Designing an antibody against a DUF4873 protein

The site on this DUF4873 domain-containing protein from an Acidimicrobiia bacterium posed a mixed chemical problem. Its strands and glycine-rich loops interspersed aromatic and aliphatic side chains with charges of both signs, so a binder had to cover nonpolar surface without stranding polar groups.

Target: MSYQGYVRVIGEGGNILDVVEASLGAIDHPGHRWGGTMIVWSGGALDGKTMMVDLEVPGSFRAPALILPGPVSGKQRQVSVLGSGDSPFGS

Starting antibody Fv, heavy and light chains: VH: EVQLVQSGAEVKKPGESLNISCKASGYSFTDYFIAWVRQLPGKGLEWMGIIDPDDSGTRYSPSFQGQVTISADKSISTAYLQWRSLKASDSAVYYCARFRMPLTDKVLWGRGTLVTVSS VL: QSVLTQPPSVSGAPGQRVTISCAGSSSNIDLLVRLYWYQQLPGTAPKLLIYGYNNRPSGVPDRFSGSKSGTSASLAITGLQAEDEADYYCQSLPDYGGIRLVFGTGTKVTVL

Co-folded model of the target and the binder:
């Protein structure tokens, strides 16, 4: 089960930090059943930080995730996603 | 002083080529996108395309794909908008503008280049 | 292609409040978080008034404000002054993973 599309990234207090392209699926990771990658603009709220957010796939519930900075390409950065709890896609 | 300086007004005939320029100063040219925007007489703003001067990556509006070429020379901090063959309908003011994502207050516009194409 | 619709014109007397709407067609809430407002005085280049739908750059008078509600954004001008007579444009970046700009249809503000 996988999801390719945009997600809303929700910060503390329920505010939308950004809307980004994500590639999400099942992962083989201790403590995390789903995750993947997001592409974010460098210099923004999501750039260069390890942080907890909620991710909202369109039409689904907000799911907690840990995001971690990855490689920069041009003005964008790849960000790794380690989801918590139930996957917000494919249910 | 941070500014975008556009080349001067042009008077051309249909079928002629044209290259207009947008020279950046006062900031790191490769840190921002440069967009080109057309304004026909008495009309609104129309996005034509955008370039990342760092890697010359471009994106064109569908209405302008194949009609113009956008380029940049980062060694002289200059972006270009080029036509191979002008039409009378290309008579307009052309703006360059500096943008960056995420959204910031660092948006900056050039003063515009008036292009007049007539027989 | 996304379209941002604005009223063609609005008017007000000096000192009054006017509002300019900017309505998208789909995924409008996402468009609104990436919204700019510009003022274009006659014969001049556009000038940034608002970014991120409600943030005012330094040097822009506080009588200019932006907001959003549901599927639309608004620019408000309070204490309307003669120098506010201009064209106003909203502009968004509707692509989530790329760069594409969409301008609103433009609104002429007339001061009576």
């Amino acid at each position: 089960m996988s999801y390719q599309g945009y997600v809303r990234v929700i910060g503390e207090g329920g505010n939308i930090l950004d809307v980004v392209e994500a590639s999400l699926g099942a992962i083989d990771h201790p403590g995390h059943r789903w995750g993947g990658t997001m592409i974010v603009w460098s210099g923004g709220a999501l750039d260069g930080k390890t942080m907890m957010v909620d991710l909202e796939v369109p039409g689904s519930f907000r799911a907690p995730a840990l995001i971690l900075p990855g490689p920069v390409s041009g003005k964008q950065r790849q960000v790794s996603v380690l989801g918590s709890g139930d996957s917000p896609f494919g249910s | 002083e941070v500014q975008l300086v556009q080349s001067g007004a042009e008077v051309k005939k249909p079928g002629e080529s044209l290259n207009i320029s947008c020279k950046a100063s006062g900031y790191s040219f490769t840190d921002y996108f440069i967009a080109w925007v057309r304004q026909l007489p008495g009309k609104g703003l129309e996005w034509m395309g955008i370039i990342d001067p760092d890697d010359s990556g471009t994106r064109y509006s569908p209405s302008f794909q194949g009609q113009v070429t956008i380029s940049a020379d980062k060694s002289i901090s200059t972006a270009y908008l080029q036509w191979r063959s002008l039409k009378a309908s290309d008579s307009a003011v052309y703006y360059c503008a500096r943008f960056r994502m995420p959204l910031t207050d660092k948006v900056l516009w050039g003063r515009g280049t008036l292009v007049t194409v007539s027989s | 292609q996304s379209v941002l619709t604005q009223p063609p014109s609005v008017s007000g007397a000096p000192g009054q409040r006017v509002t300019i709407s900017c309505a998208g067609s789909s995924s409008n809430i996402d468009l609104l978080v990436r919204l700019y407002w510009y003022q274009q005085l006659p014969g001049t280049a556009p000038k940034l008034l608002i970014y991120g739908y409600n943030n005012r750059p330094s040097g822009v008078p506080d009588r200019f404000s932006g907001s959003k509600s549901g599927t639309s954004a608004s620019l408000a001008i309070t204490g309307l002054q003669a120098e506010d007579e201009a064209d106003y444009y909203c502009q968004s970046l509707p692509d989530y993973g790329g760069i594409r700009l969409v301008f609103g249809t433009g609104t002429k503000v007339t001061v009576l």

Nothing was measured experimentally; all structures and binding effects were computational predictions. Numbering runs sequentially along each chain, and residues not labelled heavy or light belong to the target. Each round modified the incumbent, the best design so far.

In the first round, with heavy Arg100Tyr + light Val33Arg + light Pro94Val, the complex was predicted to form more readily. Heavy Arg100 had hydrogen-bonded to Ser42 but sat near the like charge of Lys75; tyrosine packed against Gly43, plausibly relieving repulsion. Light Arg33 gained packing on Tyr6 and Val19, while light Val94 made no steady contact. The pose shifted, bringing heavy Leu103 to Asp18 and light Asn55 to Ile16, and separating heavy Phe33 from Trp41. This became the incumbent.

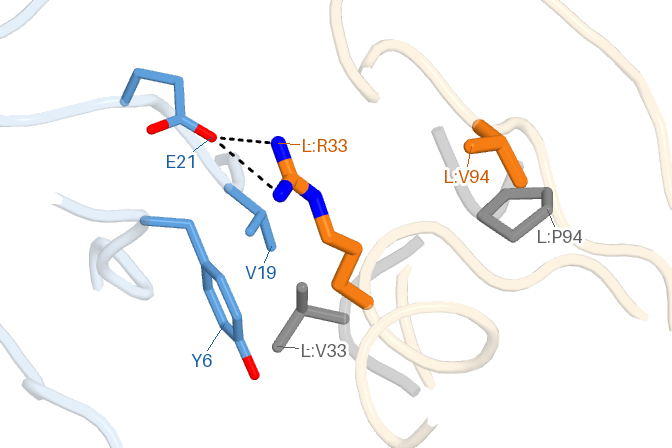
Light Val33Arg + light Pro94Val near Tyr6, Val19 and Glu21, with old side chains gray, new ones orange and target residues blue. These views use one predicted model apiece and draw its polar contacts as dashes; some don't hold up in repeat predictions, and the text doesn't count them.

Relative to that incumbent, heavy Asp31Asn + heavy Tyr100Trp + light Tyr53Trp was predicted to bind about the same. Heavy Trp100 traded Gly43 for packing on Trp41 and Lys75 and a hydrogen bond to the Ser42 backbone. Light Trp53 still lay against Ile16, and heavy Asn31 only grazed Lys75. The larger rings brought no net gain, and the incumbent stayed.

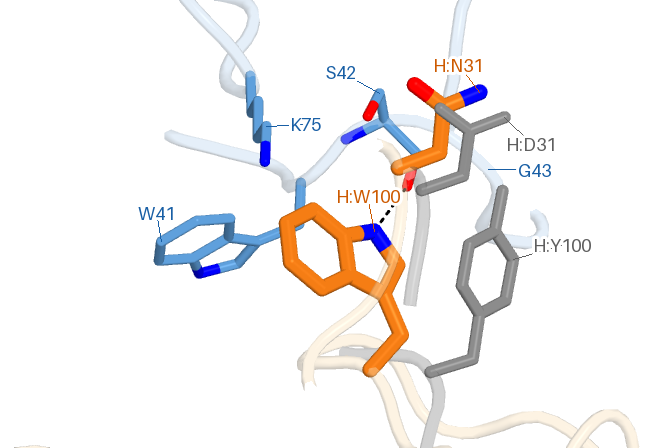
Heavy Tyr100Trp + heavy Asp31Asn near Trp41, Ser42, Gly43 and Lys75.

The heavy Asp54Thr + heavy Tyr100Thr + light Asp95Thr mutant looked like a large step backward in the prediction. It could not be placed reliably. Threonine may have been too short to replace heavy Tyr100 against Gly43, or to preserve the hydrogen bond from light Asp95 to Trp41.

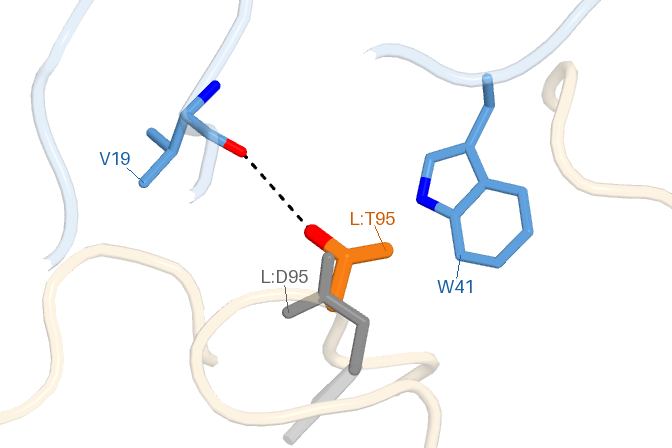
Light Asp95Thr near Val19 and Trp41.

Predicted binding after heavy Asp31Glu + heavy Asp54Thr + light Arg33Tyr was on par with the incumbent, which remained. Heavy Thr54 hydrogen-bonded to Lys75, and heavy Glu31 brushed it. Light Tyr33 kept the packing on Tyr6 and Val19 and added Pro58, suggesting that this position needed reach more than charge. However, the pose shifted, and light Tyr53 and Asn55 lost Ile16.

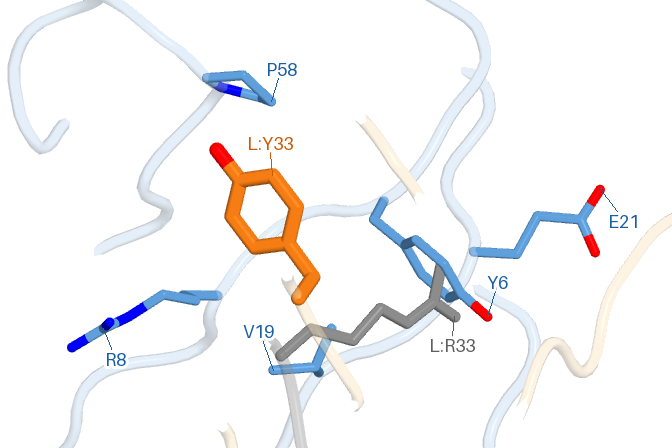
Light Arg33Tyr near Tyr6, Arg8, Val19, Glu21 and Pro58.

With heavy Met101Tyr + light Asp30Leu + light Arg33Lys, the complex was expected to form far less readily. No dependable pose emerged. Heavy Met101 had rested on Trp41, where a rigid ring might fit less easily than a flexible chain. Both light residues had packed on Tyr6, so the blame could not be divided.

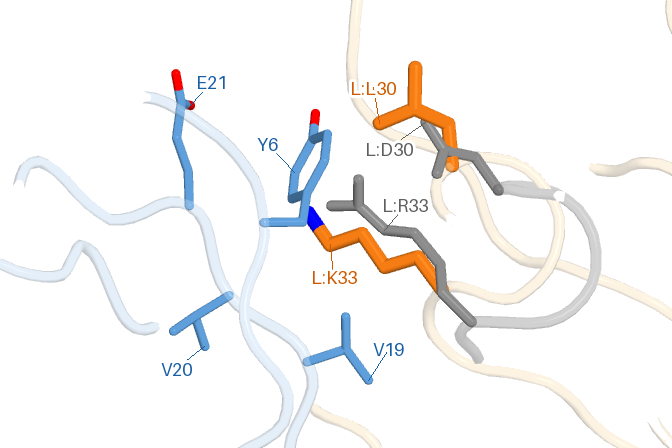
Light Arg33Lys + light Asp30Leu near Tyr6, Val19, Val20 and Glu21.

Against the incumbent, heavy Asp54Tyr + light Ile29Val + light Gly52Ser was predicted to bind worse. Heavy Tyr54 merely skimmed Gly74 and Lys75, light Val29 grazed Tyr6, and light Ser52 lost glycine's faint touch on Ile16. Losses elsewhere probably mattered more: heavy Tyr100 left Gly43, heavy Leu103 lost its backbone bond to Asp18, and light Tyr53 left Ile16.

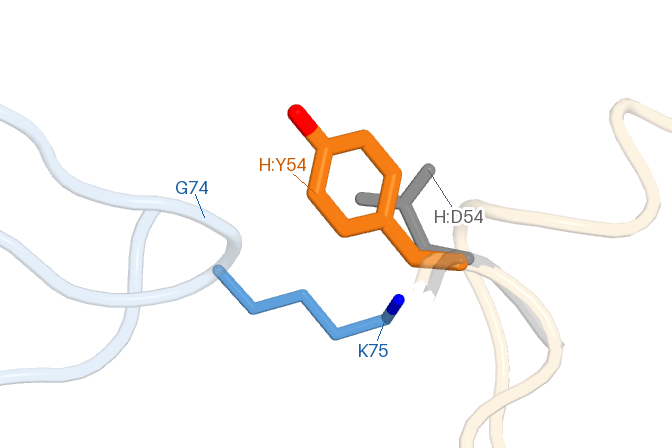
Heavy Asp54Tyr near Gly74 and Lys75.

The modelled heavy Thr58Ile + heavy Tyr100Arg + light Arg33Val mutant looked like a step backward. Two first-round substitutions were reversed, returning a positive charge to the vicinity of Lys75 and leaving light Val33 only glancing contacts from Ile16 to Val19. Heavy Ile58 touched nothing steadily. In the shifted pose, light Asp30 regained a salt bridge with Arg8, but heavy Leu103 lost Asp18.

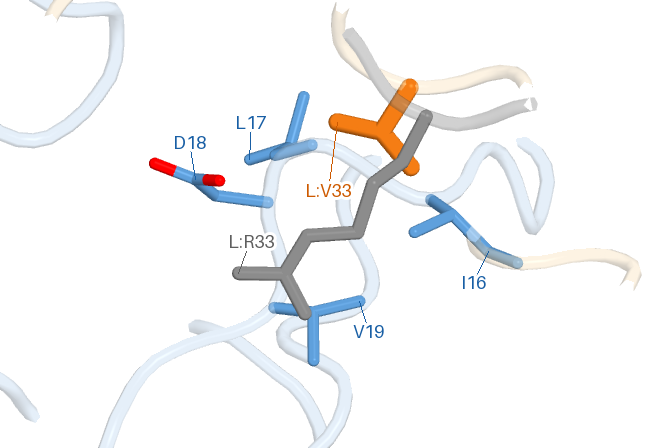
Light Arg33Val near Ile16, Leu17, Asp18 and Val19.

Computed binding after heavy Thr30Lys + heavy Tyr100Ile + light Tyr96His was better than the incumbent's. Heavy Ile100 still packed on Gly43, so that contact needed no ring. Heavy position 30 lost its backbone hydrogen bond to Lys75, and light His96 just reached Tyr6. These contacts did not explain the gain, but all three substitutions were carried forward.

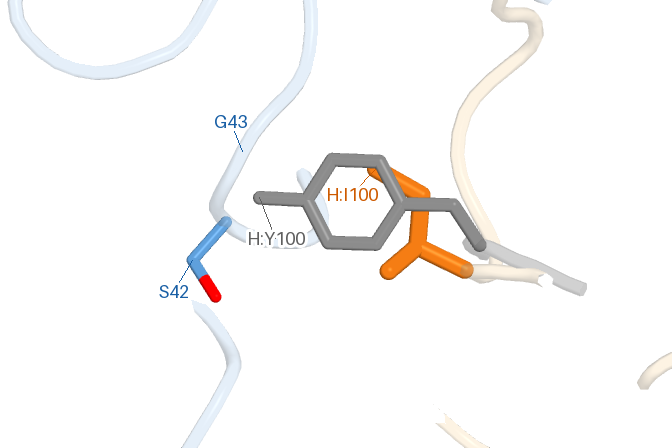
Heavy Tyr100Ile near Ser42 and Gly43.

With heavy Asp52Asn + heavy Lys106Glu + light Asn55Gly, the complex was predicted to form much less readily. Its arrangement was uncertain. Neutralizing heavy Asp52 removed the charge that paired with Lys75, and light Asn55 had packed on Asn15 and hydrogen-bonded to the Ile16 backbone. Either loss could have mattered, as could reversing the charge of heavy Lys106 beside Gly43.

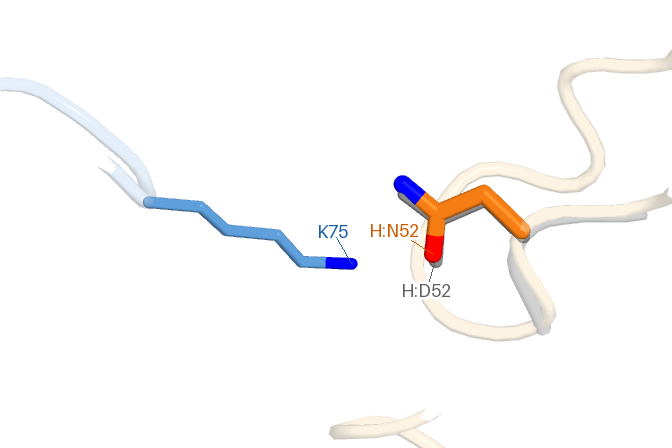
Heavy Asp52Asn near Lys75, overlaid on the earlier design's pose.

Relative to the incumbent, heavy Ile100Val + light Tyr53Trp + light Ile99Leu probably bound worse, by computation. Heavy Val100, one carbon shorter, no longer reached Gly43, and light Leu99, differently branched, lost Trp41. Light Trp53 kept Ile16. Even conservative substitutions apparently could spoil close packing.

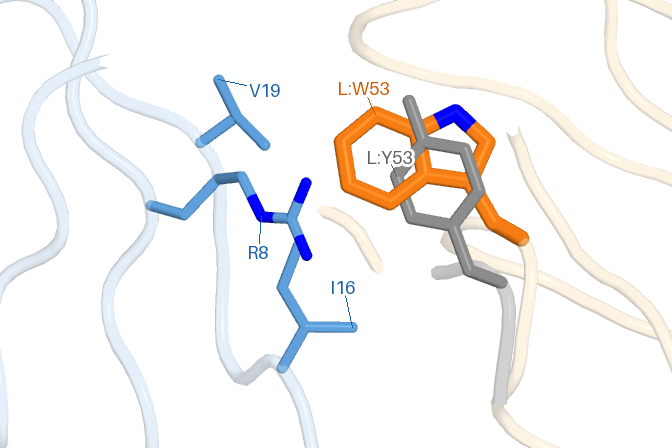
Light Tyr53Trp near Arg8, Ile16 and Val19.

The heavy Leu103Tyr + light Arg34Tyr + light Asn55Lys mutant looked like a major predicted setback. No trustworthy complex was obtained. All three original residues had gripped one stretch: heavy Leu103 at Asp18, light Asn55 at Asn15 and Ile16, and light Arg34 through a salt bridge to Asp18 and a hydrogen bond to the Val19 backbone. Tyrosine could not supply that positive charge.

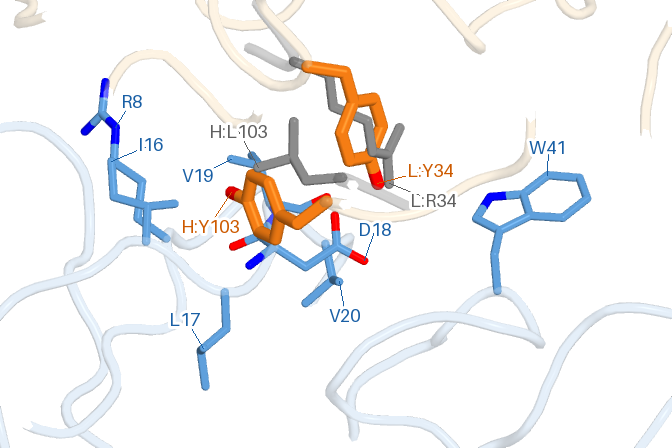
Light Arg34Tyr + heavy Leu103Tyr near Arg8, Ile16 through Val20, and Trp41, overlaid on the earlier design's pose.

Expected binding after heavy Ile100Thr + heavy Lys106Arg + light Asn55Tyr fell far below the incumbent's. Again the pose was unresolved. Both heavy substitutions altered residues beside Gly43, and the light one removed the small amide next to Asn15 and Ile16. Glycine, lysine and tyrosine at light position 55 had now all accompanied large losses, suggesting, without isolating, a need for asparagine.

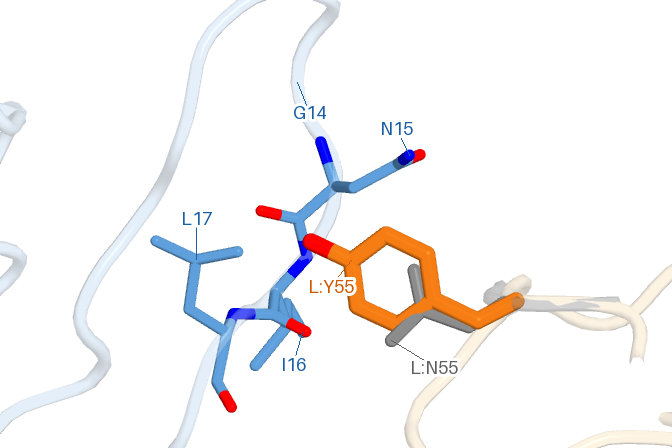
Light Asn55Tyr near Gly14, Asn15, Ile16 and Leu17, overlaid on the earlier design's pose.

With heavy Gly57Asp + heavy Ile100Tyr + light Gly97Pro, the complex was predicted to form far more readily. Heavy Tyr100 packed on Gly43 as isoleucine had, and neither replacement for glycine touched the target steadily. Elsewhere, heavy Phe33 gained packing on Trp41, heavy Asp54 on Lys75, and heavy Leu103 on Ile16. Replacing flexible glycines may have steadied the loops. This became the incumbent.

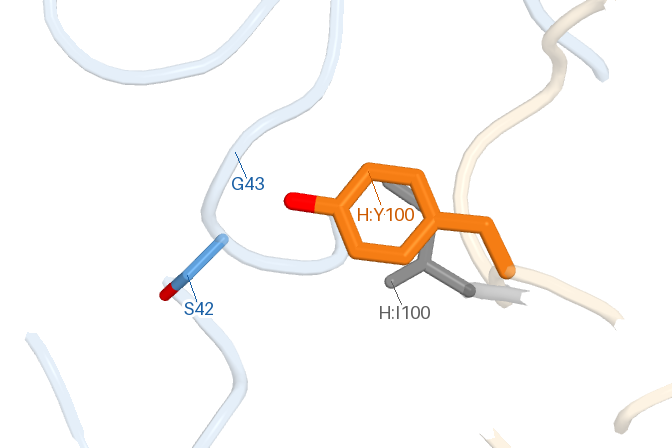
Heavy Ile100Tyr near Ser42 and Gly43.

Against the new incumbent, heavy Asp52Phe + heavy Tyr100Trp + light Arg34Ser was modelled as binding far worse. It found no convincing orientation. Heavy Trp100 had been tolerated earlier, so the likelier cause was removal of the charges that paired heavy Asp52 with Lys75 and light Arg34 with Asp18.

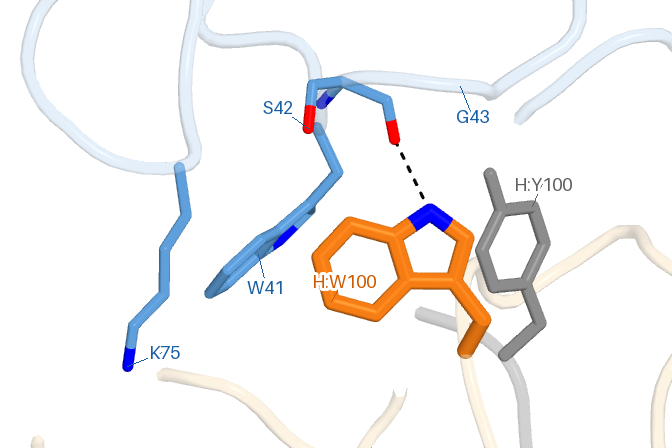
Heavy Tyr100Trp near Trp41, Ser42, Gly43 and Lys75.

The light Arg33Val + light His96Phe + light Pro97Gly mutant looked like a large step backward in the model. Light Val33 kept Val19 but lost Tyr6, while light Phe96 left Glu21 to pack on Tyr6 and form a backbone hydrogen bond with it. Light Gly97 made no steady contact, but heavy Leu103 lost Ile16 and Leu17, consistent with a less settled interface.

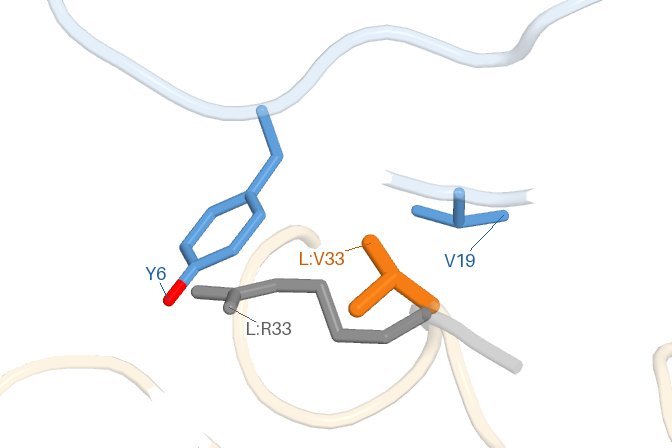
Light Arg33Val near Tyr6 and Val19.

Predicted binding after heavy Leu103Thr + light Leu32Phe + light Tyr53Val was far worse than the incumbent's. Heavy Leu103 had covered Ile16 through Asp18, light Leu32 had made a backbone hydrogen bond to Arg8, and light Tyr53 had hydrogen-bonded to Arg8 while packing on it and Ile16. None of the replacements held any steady contact, and the pose shifted. The shorter side chains probably could not span this surface.

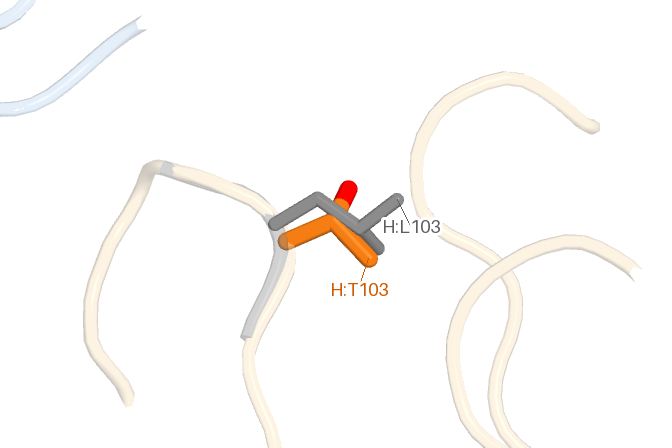
Heavy Leu103Thr, with no target residue close enough to be drawn.

With heavy Lys30Thr + light Arg33Val + light His96Phe, the complex was expected to form far less readily. Heavy Thr30 recovered its backbone bond to Lys75, light Val33 packed on Tyr6 and Val19, and light Phe96 kept Glu21 and bonded to Tyr6. Light Leu32 lost its bond to Arg8, which hardly explained so large a drop. The two light substitutions had now appeared together in two poor rounds, casting suspicion on the pair.

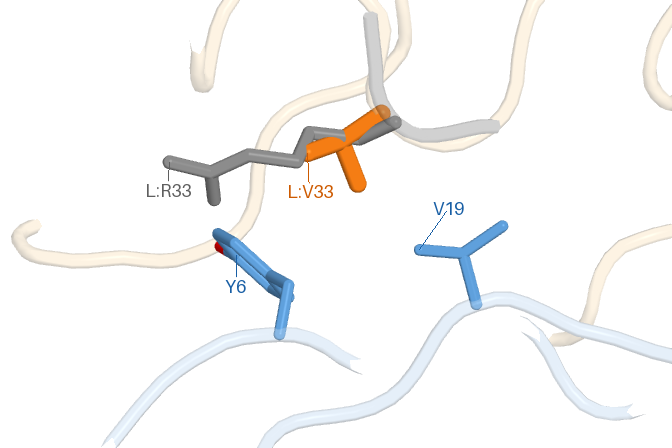
Light Arg33Val beside Tyr6 and Val19.

The best design overall came from the thirteenth round, with a confidently modelled interface and far better predicted binding than the start. It carried heavy Thr30Lys + Gly57Asp + Arg100Tyr and light Val33Arg + Pro94Val + Tyr96His + Gly97Pro.

Final design: VH: EVQLVQSGAEVKKPGESLNISCKASGYSFKDYFIAWVRQLPGKGLEWMGIIDPDDSDTRYSPSFQGQVTISADKSISTAYLQWRSLKASDSAVYYCARFYMPLTDKVLWGRGTLVTVSS VL: QSVLTQPPSVSGAPGQRVTISCAGSSSNIDLLRRLYWYQQLPGTAPKLLIYGYNNRPSGVPDRFSGSKSGTSASLAITGLQAEDEADYYCQSLVDHPGIRLVFGTGTKVTVL

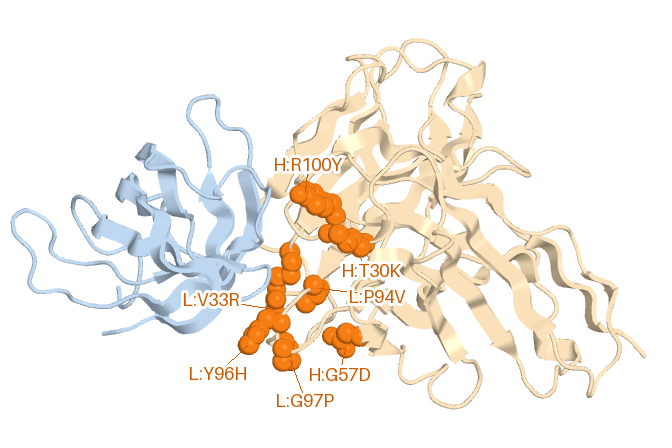
The final complex, with the target pale blue, the binder pale orange and side chains that differ from the start as orange spheres.

The predictions favored complementary charges: heavy Asp52 and Asp54 at Lys75, light Arg34 at Asp18, and light Asp30 at Arg8. Along Asn15 to Val19, they favored heavy Leu103 and light Tyr53 for packing, with light Asn55 bonding to the backbone. Trp41 was covered by nonpolar heavy Phe33, Met101 and Pro102 and light Ile99. Heavy position 100 did best with a sizeable uncharged side chain against Gly43, and light position 33 with arginine or tyrosine over Tyr6 and Val19. The best design also held light His96 beside Glu21 and proline in the same loop.

Although no substitution was tested alone, the predictions argued against removing the charges at heavy 52 and light 34, placing arginine at heavy 100, shortening the packing side chains, or replacing light Asn55.